The DUF951 domain-containing protein from Parvimonas poses a mixed chemical problem: its strands offer backbone groups for hydrogen bonding, but the side chains around them range from greasy to charged. A binder has to accommodate both.

Target: MVIKLYKYQVSDIVVLKKEHPCGTNRWQILRTGIDIKLKCLGCEREVWVKRIDFEKRLRKVEIDGKLYKVANL

Starting minibinder, 79 residues: MSERKLRRLLELLFRHVSLDEAEEFFMSIVDDPEDARRVRSYFRNLRRGIISEADASAFLFRVMLRNAERVKRYVLLVN

The predicted pose of the binder on its target:
């Protein structure tokens, strides 16, 4: 099992628990802070999500074209 | 983040992440210069085999507690 310690940052592509209505669940992080700004890569819509909700919904992260799953602690 | 989750994170770091990567994580979350110096010292001694993970864990856990907001921005990823 390969474990990687990851800090999410602007421009990262992530997969969230629930799909956007456009049929994709891949999002790009546009801003990080108290809240997280995300752009849906299917329809280009931008939304703000509370940090705690983002962390609960985060499922995968794409790094160099490869998807990694978020481990439960 | 709960203390239980922080202890679990520390355990996973020692089991699965290199000492170099673990040190880099701790250096990235510390604000206090004295804590930063002690992090470097503990990792140096860990590499030399002078102290055990158990010897270092109380201090490193305290560092995580003092910097919990920065720790929350990290997740563990699995292949």
């Amino acid at each position: 099992m390969v474990i990687k310690l990851y800090k999410y940052q602007v421009s990262d592509i992530v997969v969230l628990k629930k799909e956007h209505p456009c049929g994709t669940n891949r999002w790009q992080i546009l801003r990080t802070g108290i809240d997280i700004k995300l752009k849906c890569l299917g329809c280009e819509r931008e939304v703000w999500v509370k940090r705690i909700d983002f962390e609960k919904r985060l499922r995968k992260v794409e790094i160099d074209g490869k998807l990694y799953k978020v481990a439960n602690l | 983040m709960s203390e239980r989750k922080l202890r679990r994170l520390l355990e996973l770091l020692f089991r699965h992440v290199s000492l170099d990567e673990a040190e880099e994580f701790f250096m990235s979350i510390v604000d206090d210069p004295e804590d930063a110096r002690r992090v470097r010292s503990y990792f140096r001694n860990l590499r030399r085999g002078i102290i055990s993970e158990a010897d270092a864990s109380a201090f490193l856990f305290r560092v995580m507690l003092r910097n919990a907001e920065r720790v929350k921005r990290y997740v563990l990823l699995v292949n």

Binder residues 74 to 78 form a strand that pairs with target Lys4 and Tyr6 on one side and Lys69 and Ala71 on the other. The binder's helices cover target Ile3, Leu5 and Leu73. All structures and effects on binding here are computed, not measured. Each candidate is compared with the working design, the best so far.

## Candidate 1: Y74Q/V78K

Swapped into the working design, Y74Q/V78K impairs predicted binding. Binder Tyr74 originally lies against target Leu5 and Lys7, and Val78 against target Met1 and Lys69. Polar replacements may cover these surfaces poorly, but the new complex cannot be placed reliably.

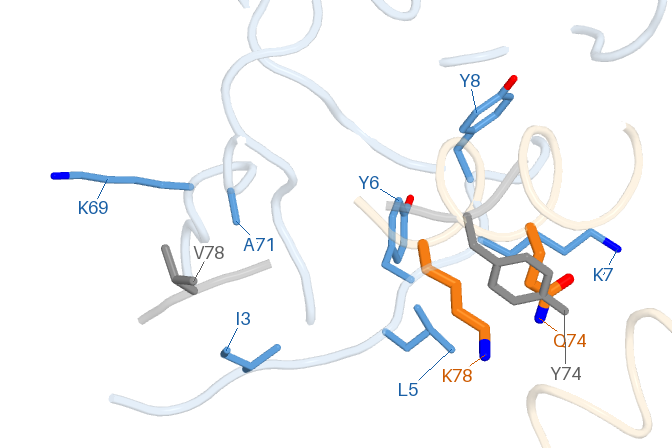
Y74Q/V78K overlaid on the earlier pose, with old side chains gray, new ones orange, and target residues, including Leu5, Lys7 and Lys69, blue. In every panel, a dashed line is a polar contact in that particular model; a bond that most other predictions lack is treated as absent in the text.

## Candidate 2: L77I

For L77I, the predicted consequence is no real difference in binding. Isoleucine keeps the backbone bond to target Lys4 and the contacts with Tyr6 and Tyr68, trading Val61 and Val70 for packing against Lys4. The working design retains leucine.

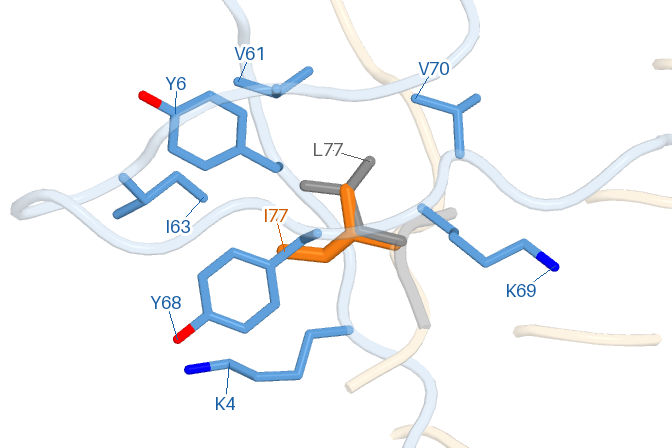
L77I among target Lys4, Tyr6, Val61, Tyr68 and Val70.

## Candidate 3: R73I/V78M

Introducing R73I/V78M is expected to lower binding. It removes a positive charge near target Arg51 and lengthens the side chain beside target Met1. The resulting pose is uncertain, and neither change can be blamed alone.

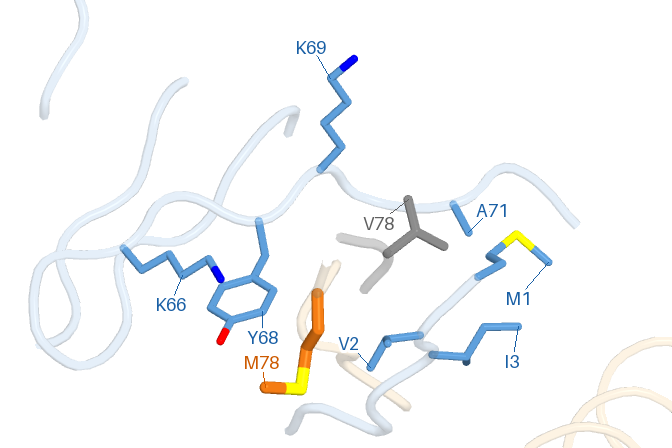
V78M overlaid on the earlier pose, near target Met1, Ile3 and Lys69.

## Candidate 4: Y74F/L77K

Y74F/L77K is modelled as probably looser than the working design, with no dependable pose. Binder position 74 loses only a hydroxyl, whereas 77 brings a charge among target Tyr6, Val61, Tyr68 and Val70. Burying lysine is a plausible cost, though untested on its own.

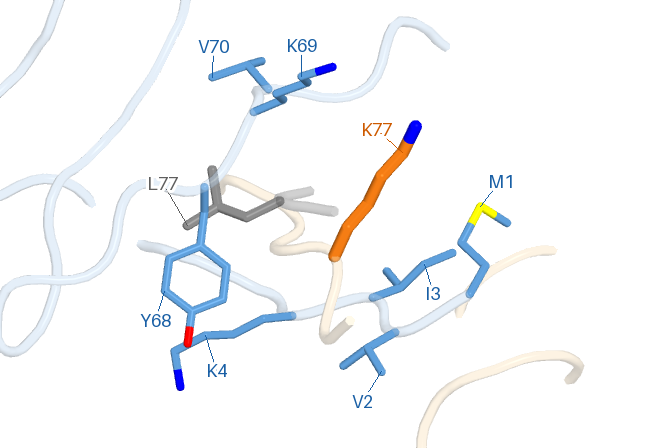
L77K overlaid on the earlier pose, near target Lys4, Tyr68 and Val70.

## Candidate 5: F25I/V78L

With F25I/V78L, predicted binding is compromised. The binder loses an aromatic ring against target Leu5 and a strand-favoring valine beside target Met1. Both replacements are hydrophobic, so shape may matter, but their contacts cannot be trusted.

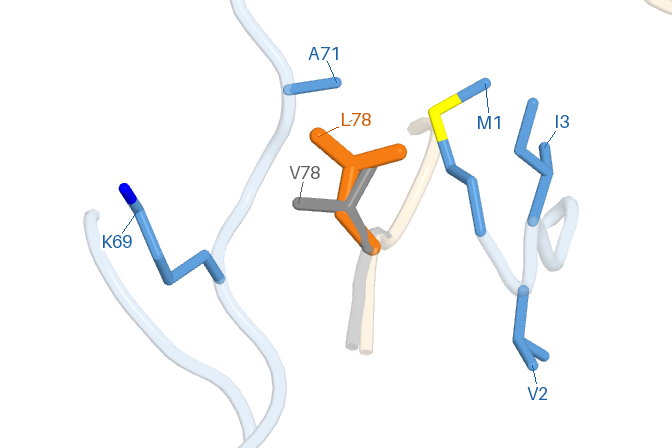
V78L near target Met1, Ile3 and Lys69.

## Candidate 6: Y74V

According to the prediction, Y74V makes the binder worse at holding the target. This change alone leaves the pose uncertain. Valine suits strands, but is probably too short to span target Leu5 and Lys7 as the ring does.

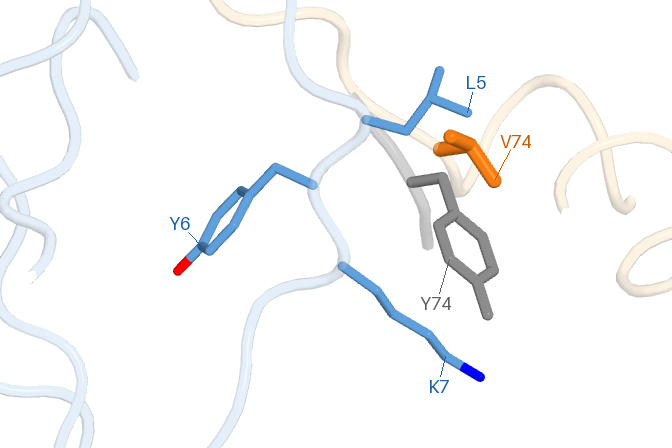
Y74V beside target Leu5, Tyr6 and Lys7.

## Candidate 7: N79Q

Placed in the working design, N79Q does not appreciably alter predicted binding and is set aside. Glutamine reaches target Tyr68, while the hydrogen bond to target Val2 uses the backbone and persists with either side chain.

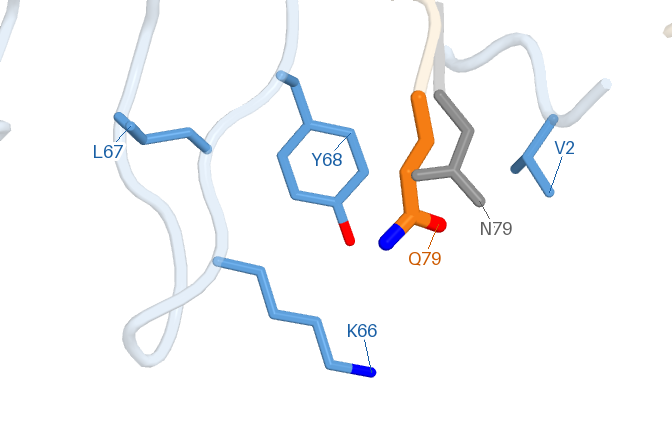
N79Q near target Val2 and Tyr68.

## Candidate 8: L76S/V78I

The computed consequence of L76S/V78I is a loss of binding, with no settled pose. Binder Leu76 covers target Ile3 and Leu5, which small, polar serine probably cannot do. The extra bulk at binder position 78 may also contribute.

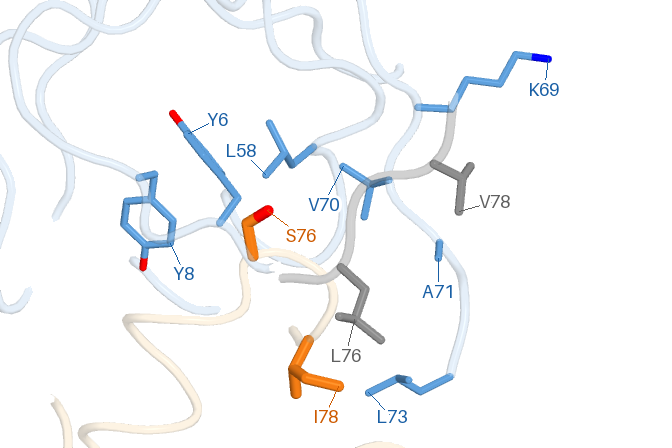
L76S/V78I overlaid on the earlier pose, near target Lys69, Ala71 and Leu73.

## Candidate 9: R73P

Introducing R73P raises predicted binding greatly, and it is carried forward. Binder Arg73 sits close to the like charge of target Arg51. Proline instead rests against target Lys7 and Tyr8, its carbonyl accepting a backbone hydrogen bond from Tyr8. Binder Lys72 now reaches target Arg51, and binder Val75 adds target Tyr8 and Val70.

Relief of repulsion and a better-seated loop are plausible causes. Charge removal does not guarantee a gain, however, as R73I/V78M shows.

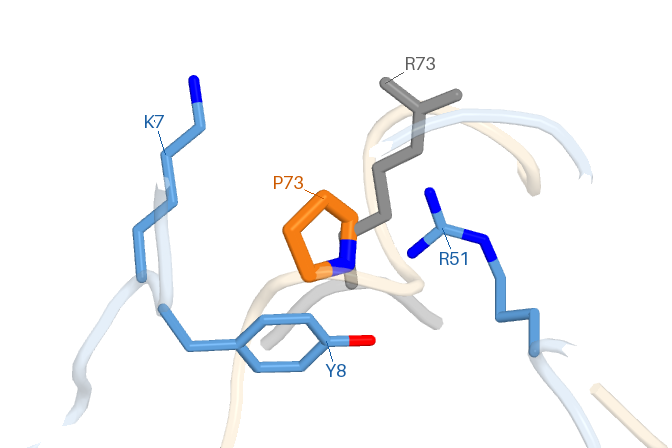
R73P beside target Lys7, Tyr8 and Arg51.

## Candidate 10: K72R/Y74W

K72R/Y74W is modelled as probably tighter, and both changes are kept. Binder Arg72 forms a salt bridge with target Glu55, despite lying near Arg51. The broader ring of binder Trp74 adds target Tyr6 to Leu5 and Lys7. Either change could supply the gain.

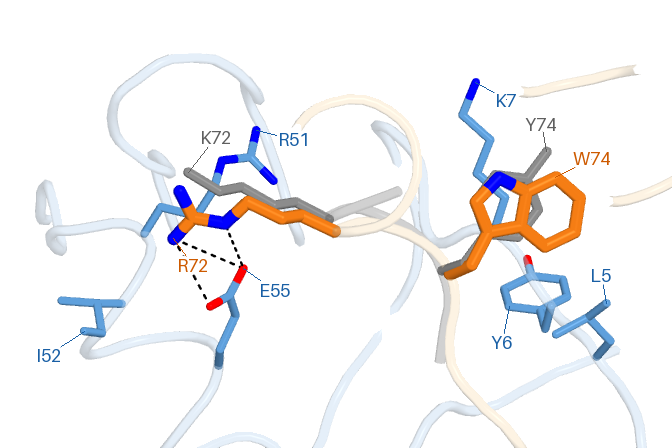
K72R/Y74W with target Leu5, Tyr6, Lys7, Arg51 and Glu55.

## Candidate 11: E21N/E53S

With E21N/E53S, predicted binding improves, and the pair is adopted. Binder Asn21 preserves the hydrogen bond to the backbone of target Leu5 and now packs against that residue, as does binder Val17. A neutral amide may suit this greasy spot better. Binder position 53 has no lasting target contact either way, though an indirect contribution remains possible.

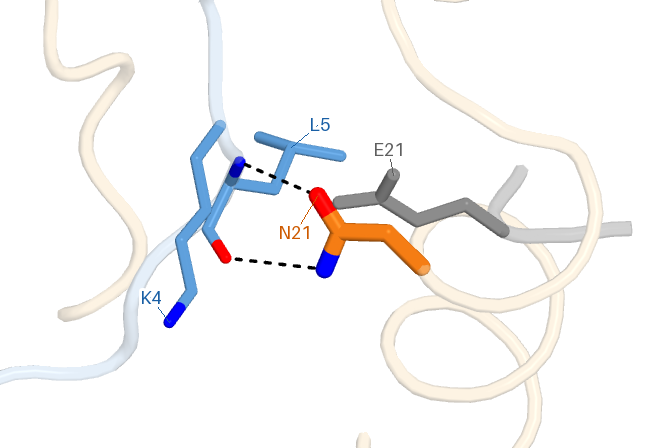
E21N beside target Lys4 and Leu5.

## Candidate 12: L76F

The prediction has L76F holding the target less well. The ring adds target Ile3 and Leu73, and binder Leu12 also reaches Leu73. However, binder Arg8 and Leu9 lose that residue, and binder Val75 loses its packing against target Tyr6. The larger side chain seems to displace its neighbors.

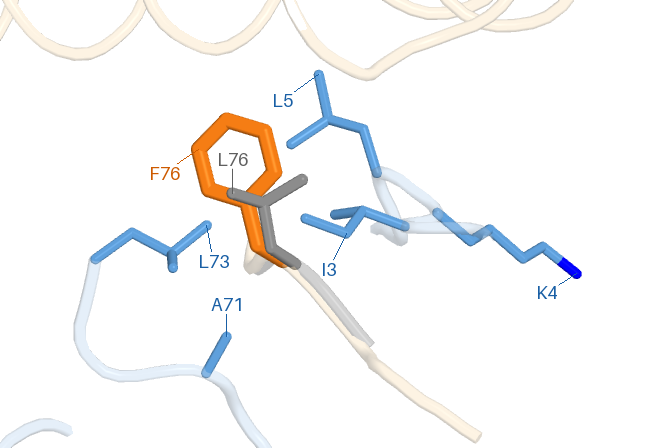
L76F among target Ile3, Leu5 and Leu73.

## Candidate 13: S28D/L77I

Swapped in, S28D/L77I boosts predicted binding, and both changes join the working design. Where binder Ser28 only grazes target Lys7, aspartate forms a salt bridge. Binder Ile77 repacks as in candidate 2, where it makes little difference, so the new charge pair is the likelier cause.

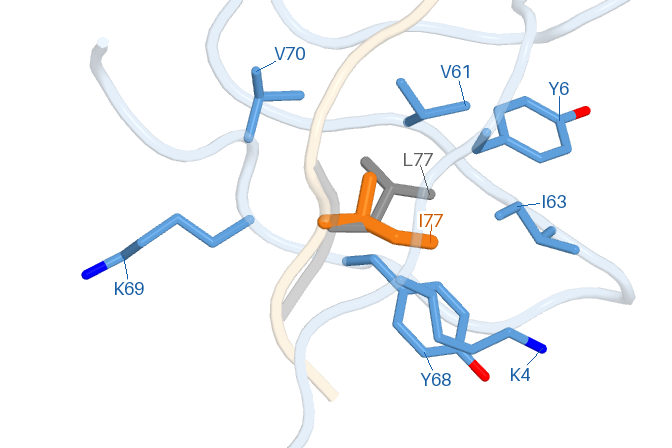
L77I among target Lys4, Tyr6 and Tyr68.

## Candidate 14: L76V/I77Q

For L76V/I77Q, the predicted result is a large loss, with no reliable placement of the binder. Valine offers less surface to target Ile3 and Leu5, and glutamine puts a polar group by target Tyr6 and Tyr68. Together they probably undermine the strand's hydrophobic center.

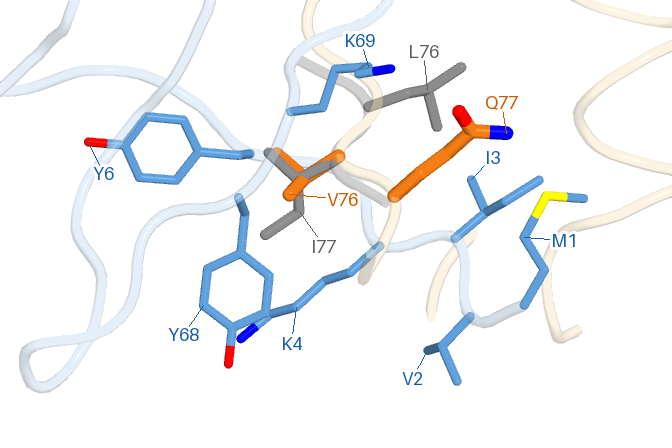
L76V/I77Q near target Ile3, Tyr6 and Tyr68.

## Candidate 15: L12V/P73N

Introducing L12V/P73N leaves predicted binding about the same, and neither is kept. Binder residue 12 stays marginal. Binder Asn73 retains the backbone bond to target Tyr8 and hydrogen-bonds to Arg51, suggesting that proline's ring is not essential.

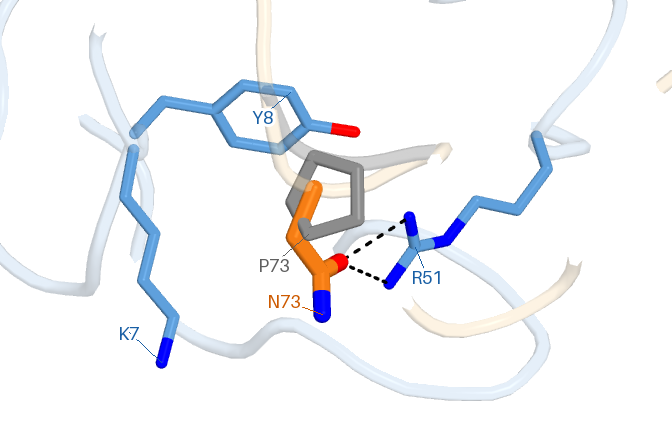
P73N beside target Lys7, Tyr8 and Arg51.

## Candidate 16: R72H/V75R

R72H/V75R is modelled as probably looser. Binder His72 hydrogen-bonds to target Arg51 and Glu55, and binder Arg75 takes over the salt bridge. Yet position 75 stops packing against target Tyr6 and Tyr8, and binder Pro73 loses its backbone bond. The new polar contacts apparently do not repay these losses.

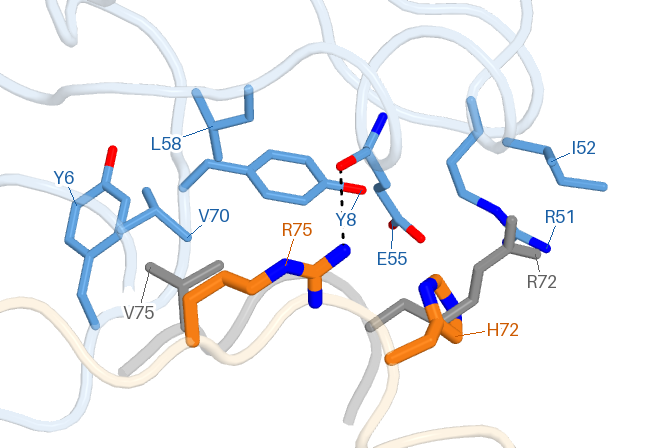
R72H/V75R with target Tyr6, Tyr8, Arg51 and Glu55.

## Candidate 17: L12Y/N21D

With L12Y/N21D, binding is expected to suffer. Binder Asp21 gives up both the hydrogen bond and the packing at target Leu5, merely brushing Lys4, while binder Tyr12 finds no stable partner. Losing the amide's hydrogen-bond donor may matter, but glutamate also bonds here, so charge alone is an incomplete explanation.

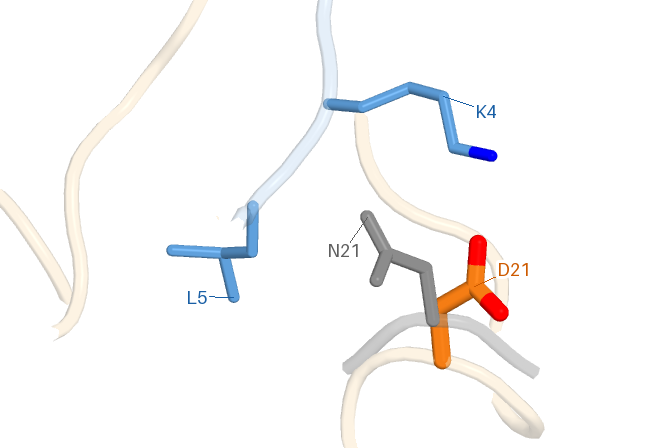
N21D beside target Lys4 and Leu5.

## Candidate 18: E11D/N79Q

According to the prediction, E11D/N79Q holds the target no better or worse, and it is not adopted. Binder residue 11 makes no sustained contact, and either amide at binder position 79 touches target Tyr68 while the backbone bonds to Val2.

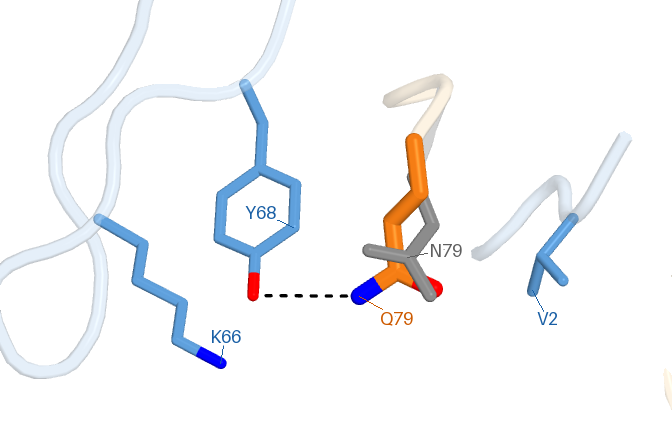
N79Q near target Val2, Lys66 and Tyr68.

## Candidate 19: R8K

Swapped into the working design, R8K leaves predicted binding essentially unaltered. Lysine keeps the charge but only skims target Leu73, suggesting that arginine's closer packing contributes little. Arginine stays.

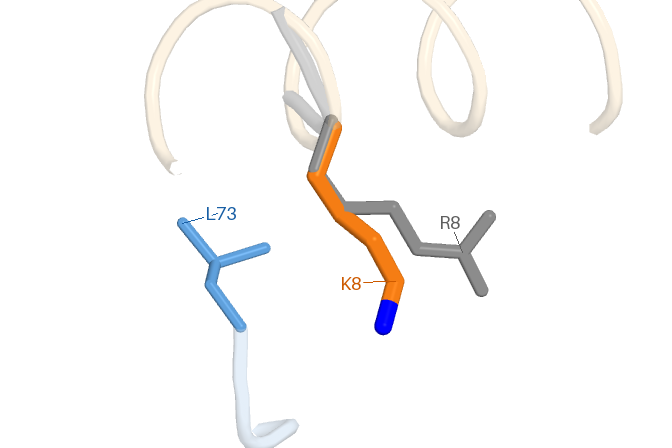
R8K beside target Leu73.

## The resulting design and what the target wants

The best design is candidate 13, which carries E21N/S28D/E53S/K72R/R73P/Y74W/L77I and is predicted to bind far better than the start.

Final sequence: MSERKLRRLLELLFRHVSLDNAEEFFMDIVDDPEDARRVRSYFRNLRRGIISSADASAFLFRVMLRNAERVRPWVLIVN

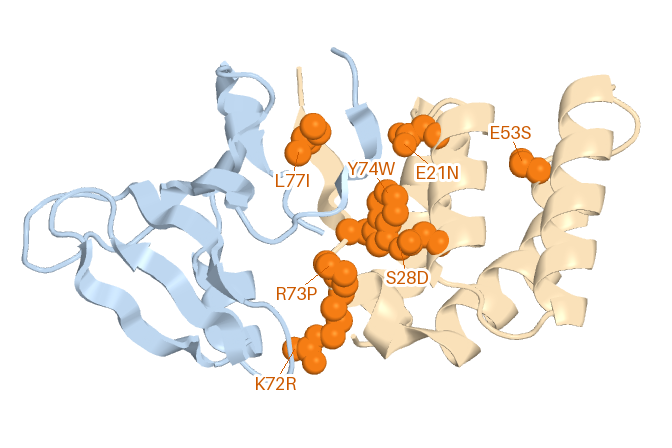
The final complex, with the target pale blue, the binder pale orange and side chains that differ from the start as orange spheres.

The predictions favor a binder strand that pairs along both edges and carries well-fitted hydrophobic side chains: a large aromatic at 74, valine at 75, leucine at 76, and leucine or isoleucine at 77. Valine is the cautious choice at 78, although its replacements appear only alongside other changes.

Just before the strand, they favor proline or asparagine at binder position 73, with a backbone bond to target Tyr8. Paired changes support binder Arg72 facing target Glu55, binder Asp28 facing target Lys7, and binder Asn21 against target Leu5. The predictions disfavor arginine at 73 beside target Arg51, a small residue at 74, phenylalanine at 76, and designs that put polar or charged side chains in the middle of the strand.